Client: A phenylalanine on a strand, with glutamates nearby, stands out in my target, a bacterial ferredoxin: MVWTSPSNKESTTADLIRLCCVDEVTEGKPVALNPPGLPPLAAYRVGDDYFVTHNVCTHSYSLLTDGFQEGEVIECEVHGGTFDIRSGAATGFPCRTALKTFDVVLIEGWITIVAPGAESQ

My starting design is a 94-residue minibinder: GPTERDYELADSPAALGVDATKARLKRAIERGDEREVRRLLRELVRQKRELLRDRETRRFMRALFAAVFGYLERFAEQEGRPELAELVRAAARR

This is the structural model for those sequences.
């Protein structure tokens, strides 16, 4: 983003949450994020795209960023259950419940999400 | 597809014990600690032999060990340790 007055632009983007720079996230090495007021999140790179989900495995309650990413798949460290990073769908036993996902917007090299509940997800 | 019994078995003490050995193997592979990898692979093979004797859980346990060995092999390759990946492959065949 072009330099602007912080107070006005930050107020205008209150429905957006800036998470991290794209440089911090590489394919196969998802990044743990702990934004204020939200549960733990994970940021992923898949090809040229970026995705954000909850970081807690819905089966084992371990962190997905401690797991293993291969392409669009994130494998939980415990039991080897898997999820599709793009949709959050549980794709591999014993995971059954999908991950919460977030709408990602790239703004001047930042991975940013739409705040949940403010813009109906 | 997986049955409700399969979900129960995934959380059984036996499966949790296998997962604990897997976690220790992952850490040993990260460190490149070949002696510890060999020791833990022997333990994992022993667990496999014991757990496959139970006819009621054999199908599930066979799938579990296949997944665990597959994970460890891929992980060793990703860590740049092909010699450790070969040890995992050899253990998986036992």

Consultant: All structures and binding outcomes here are computed, not measured. The starting design has no reliably predicted pose. Each mutant is compared with the parent sequence, meaning the best binder so far.

Client: Is the mutant with A10->Y and G70->L predicted to bind better?

Consultant: No, predicted worse. Both replacements add bulk, in the binder's first and fourth helices, but neither version docks convincingly, so contacts cannot say why.

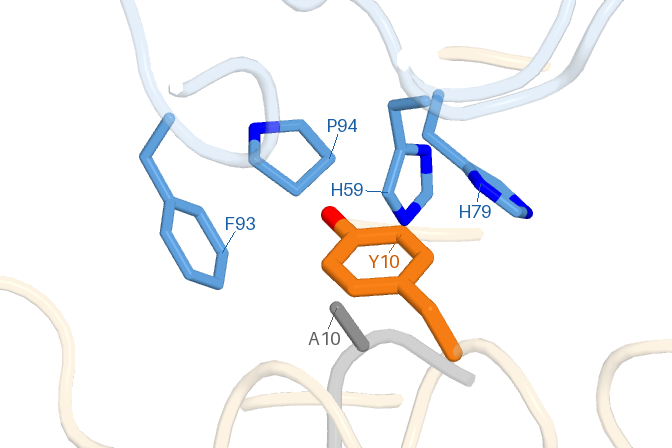
A10->Y near target H59, H79, F93 and P94, with the old side chain gray, the new orange and target residues blue. Here and below, any dashes link polar atoms that lie close in one sampled model; only those that persist from model to model count as bonds in the text.

Client: Characterise the outcome of P2->G with Y7->M.

Consultant: Impaired predicted binding. The binder loses a rigid loop proline and a first-helix aromatic ring, and its placement stays uncertain.

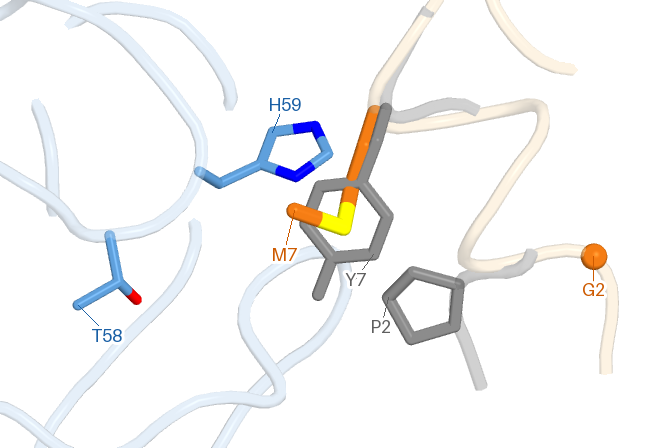
P2->G and Y7->M near target T58 and H59.

Client: How would A10->K with D11->Y fare?

Consultant: Likely worse than the parent sequence. The first helix gains a positive charge and trades an acid for a ring, without finding a dependable pose.

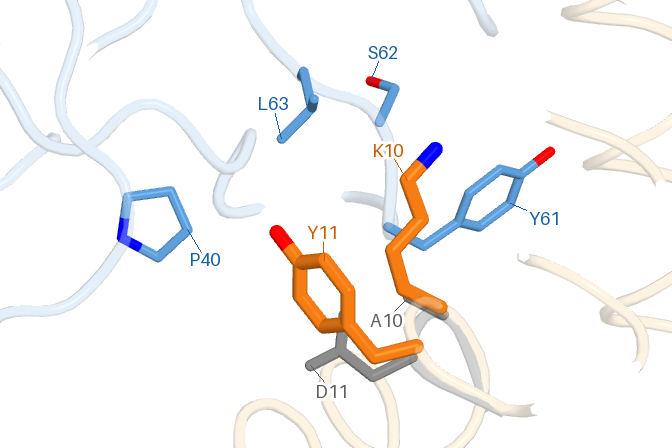
A10->K and D11->Y near target P40, Y61, S62 and L63.

Client: Is binding worse or better with E4->L?

Consultant: Worse, as modelled. This lone replacement makes an acidic first-helix position hydrophobic, with no trustworthy contacts to explain the drop.

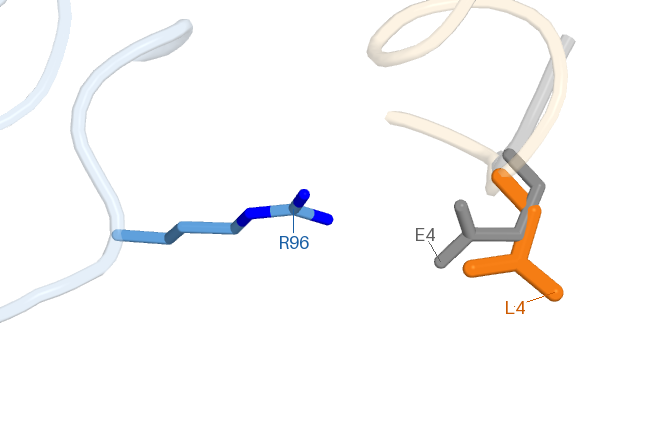
E4->L near target R96.

Client: How does E4->W with Q78->F stack up?

Consultant: Behind the parent sequence in predicted binding. Aromatics replace polar residues in the first and fourth helices, yet no clear interface forms.

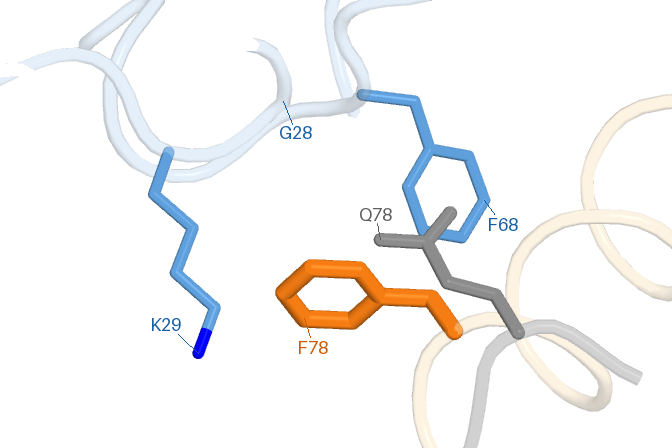
Q78->F near target G28, K29 and F68.

Client: Does E4->R with F60->Y weaken the interaction?

Consultant: Yes, it is predicted to. The first helix has a charge reversed and a fourth-helix ring gains a hydroxyl; docking remains unresolved.

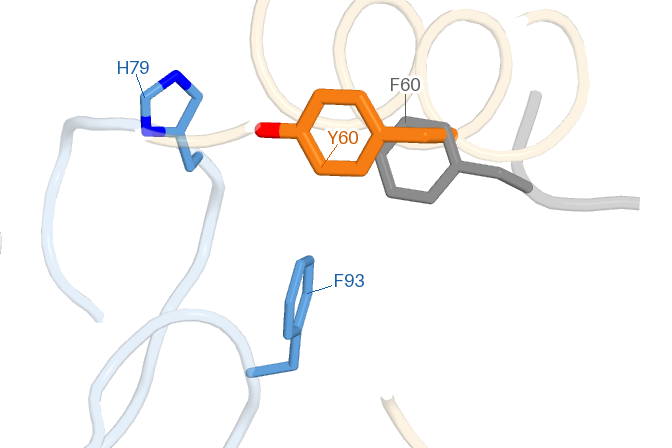
F60->Y near target H79 and F93.

Client: Is Y7->R with Q78->V predicted to be the better binder?

Consultant: No, predicted worse. One ring gives way to a charge, and valine suits a helix less than glutamine does, but without a pose the cause is open.

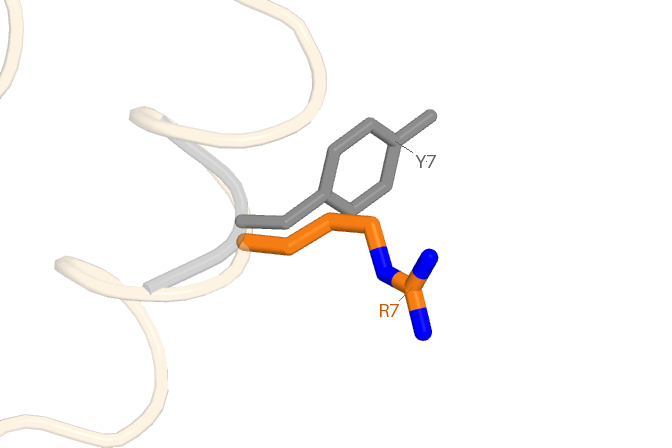
Y7->R, with no target residue close enough to draw.

Client: What is the outcome of E4->L with D6->R?

Consultant: Impaired binding is expected. The first helix loses two acids, again with no settled pose. E4->L already fares worse alone, so the arginine's part is unclear.

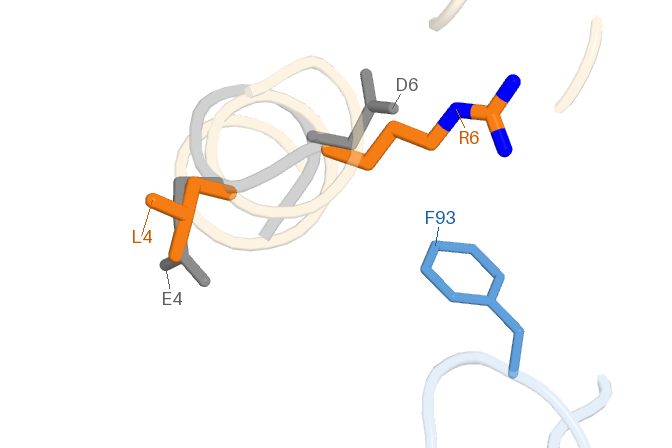
E4->L and D6->R near target F93.

Client: Were the binder to carry Y7->P and F60->D, how would it fare?

Consultant: Likely worse, by prediction. Two rings disappear and proline may disturb the first helix, though there are no reliable contacts to compare.

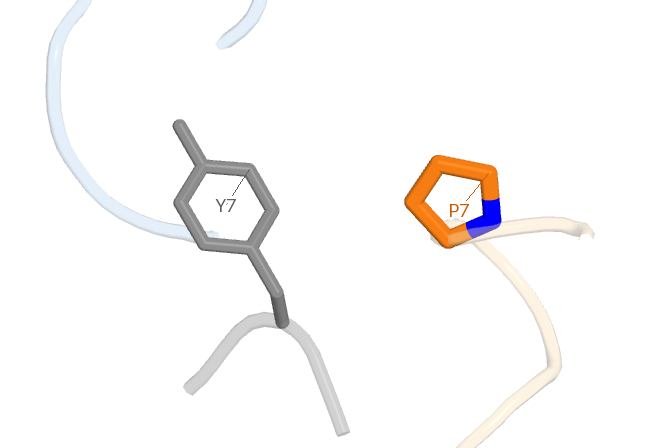
Y7->P, with no target residue in range.

Client: Is binding worse or better with Y71->F?

Consultant: Better, as computed, and a confident pose emerges. Binder F71, in the fourth helix, lies against target F68 and E75. Only a hydroxyl is removed, so it may have fitted poorly there. F71 joins the parent sequence.

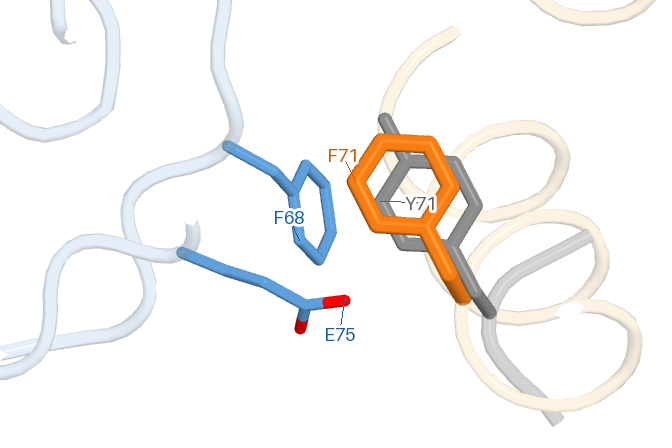
Y71->F beside target F68 and E75.

Client: Where does F71->V with R74->Y stand?

Consultant: Far behind in the predictions, with no dependable pose. In the parent sequence both fourth-helix residues touch target F68, and binder R74 forms salt bridges with target E70 and E75. Valine's shorter reach and tyrosine's lack of charge could each contribute.

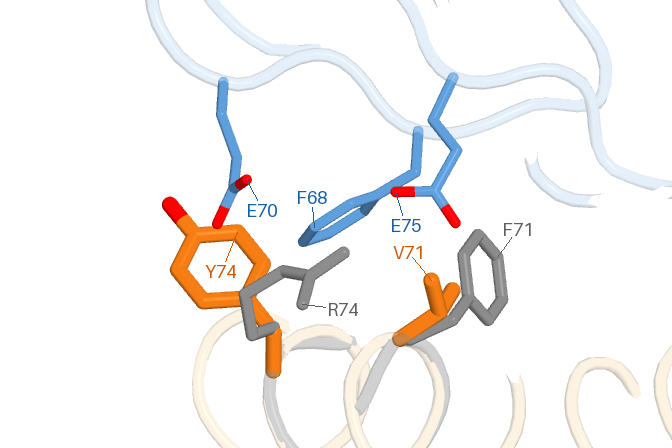
F71->V and R74->Y beside target F68, E70 and E75.

Client: Does A10->N with D11->L weaken the interaction?

Consultant: Yes, greatly, in the prediction, and docking becomes uncertain. Binder A10 normally rests on target F93 and P94, while binder D11 hydrogen-bonds to target H59. The pair puts a polar group at a hydrophobic contact and a hydrophobic group at a polar one, plausibly a double mismatch.

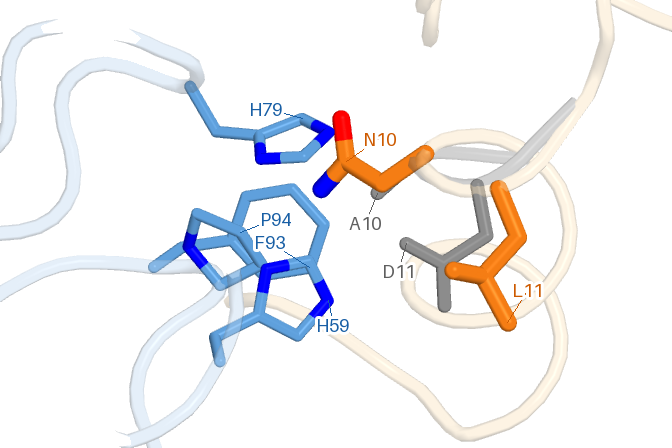
A10->N and D11->L near target H59, H79, F93 and P94.

Client: Is D11->L with D19->E predicted to bind better?

Consultant: No, predicted worse, without a reliable pose. Leucine cannot keep the hydrogen bond to target H59. Binder D19, in the second helix, sits against target V78 and H79, but the effect of lengthening it cannot be separated out.

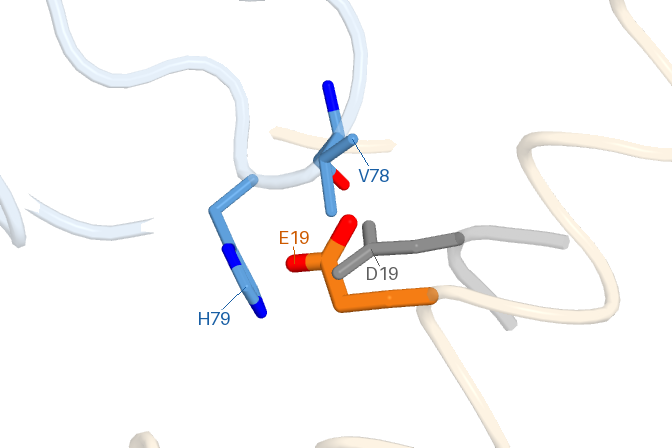
D19->E beside target V78 and H79.

Client: Characterise D11->E with K26->L.

Consultant: Impaired predicted binding, and the pose is lost. Binder K26, in the second helix, touches target E77 and hydrogen-bonds to the backbone of target D66 and G67, bonds a leucine side chain cannot make. Glutamate keeps binder D11's charge but may be too long for target H59.

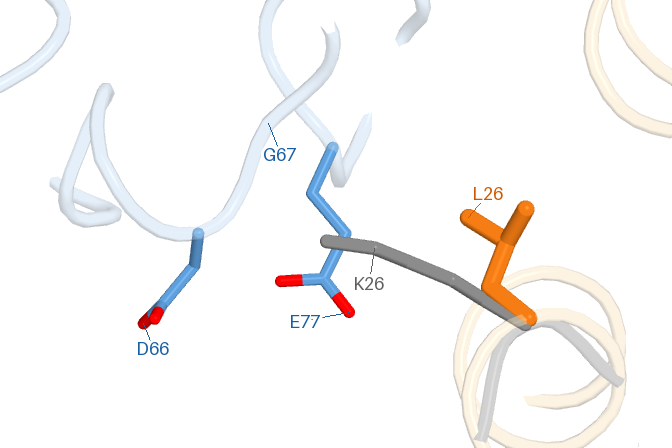
K26->L near target D66, G67 and E77.

Client: How would D6->E with D19->Q fare?

Consultant: Likely better than the parent sequence, so both replacements stay. Binder E6 touches target F93, as the aspartate does. Binder Q19 keeps the contacts with target V78 and H79 and adds a hydrogen bond to the H79 backbone. Its longer amide can donate where aspartate cannot, a plausible but unisolated source of the gain.

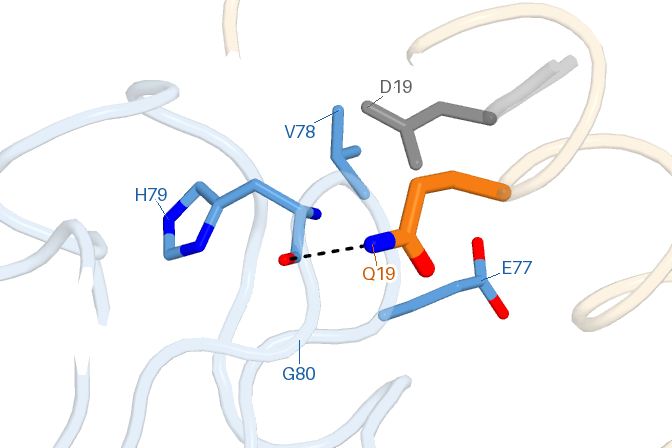
D19->Q beside target E77, V78, H79 and G80.

Client: Worse or better with M61->Y and F71->R?

Consultant: Far better, as modelled, and both are carried forward. Binder R71 still lies against target F68 and E75, and adds salt bridges with target E70 and E75. Arginine can cover a ring while pairing with acids, which seems to suit this patch. Position 61, also in the fourth helix, has no persistent target contact either way, though an indirect contribution is possible.

Nearby, binder K22 and L72 gain contact with target F68 while binder Q78 loses it, and binder K26 gives up its hydrogen bond to target D66.

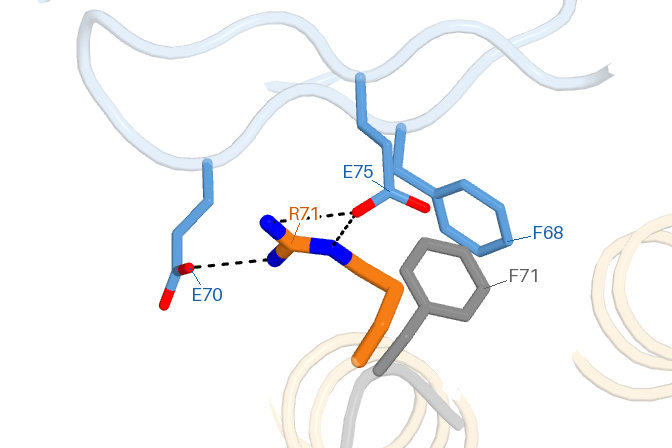
F71->R beside target F68, E70 and E75.

Client: How does L16->R with F60->R compare?

Consultant: It falls behind in predicted binding. Binder R16, in the second helix, touches target H79 just as leucine does, but R60 loses the phenylalanine's contact with target F93. The other patch shifts too: binder K26 gains salt bridges with target E70 and E75 but leaves G67, while target F68 gains binder A23 and loses K22 and R71. The lost packing may outweigh the new charge pairs.

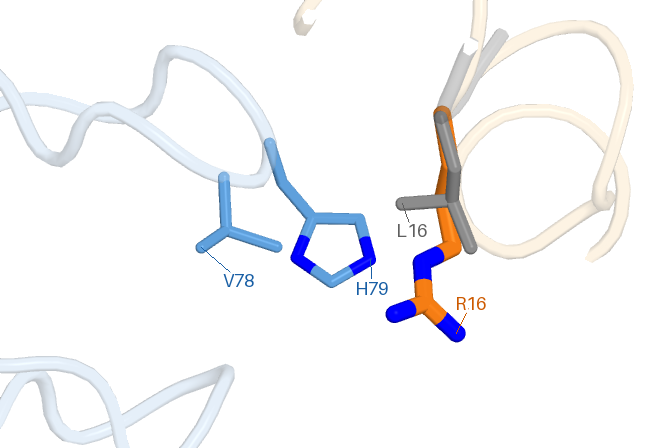
L16->R beside target V78 and H79.

Client: Which design is best overall?

Consultant: The one carrying D6->E, D19->Q, M61->Y and Y71->R, the last by way of phenylalanine. It has a confident interface and far better predicted binding than the start: GPTEREYELADSPAALGVQATKARLKRAIERGDEREVRRLLRELVRQKRELLRDRETRRFYRALFAAVFGRLERFAEQEGRPELAELVRAAARR

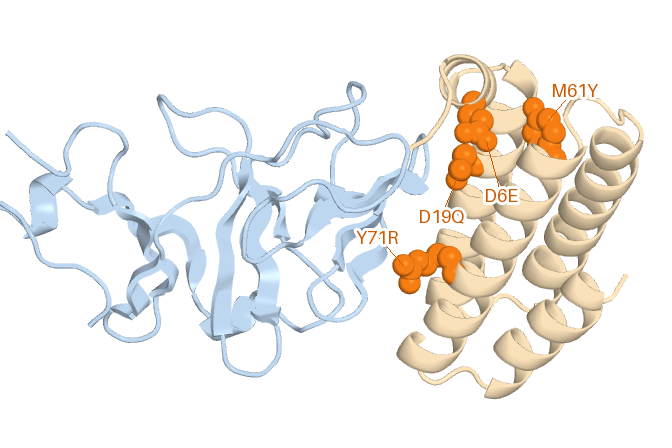
The final complex, target pale blue and binder pale orange, with side chains that differ from the start as orange spheres.

Client: What does this target want from a binder?

Consultant: The predictions favor covering two aromatic patches and satisfying the polar groups around them. Target F68 is surrounded by binder K22, K26, R71, L72 and F75, all long or hydrophobic. Target E70, E75 and E77 take positive partners from binder K22, R27, R71 and R74, while binder E79 pairs with target K29.

At the other patch, target F93 meets binder P2, E6, Y7, A10 and F60, with the aromatic Y7 and small A10 also against target P94. Hydrogen bonds complete the site: binder D11 to target H59 and H79, and binder Q19, K26 and Q78 to the backbone of target H79, G67 and Q69, respectively.

The predictions disfavor leucine at binder position 4, and tyrosine at 71 relative to phenylalanine. They also argue against replacing binder A10, D11, K26, F60 or R74, or shrinking position 71, although that evidence comes entirely from paired replacements.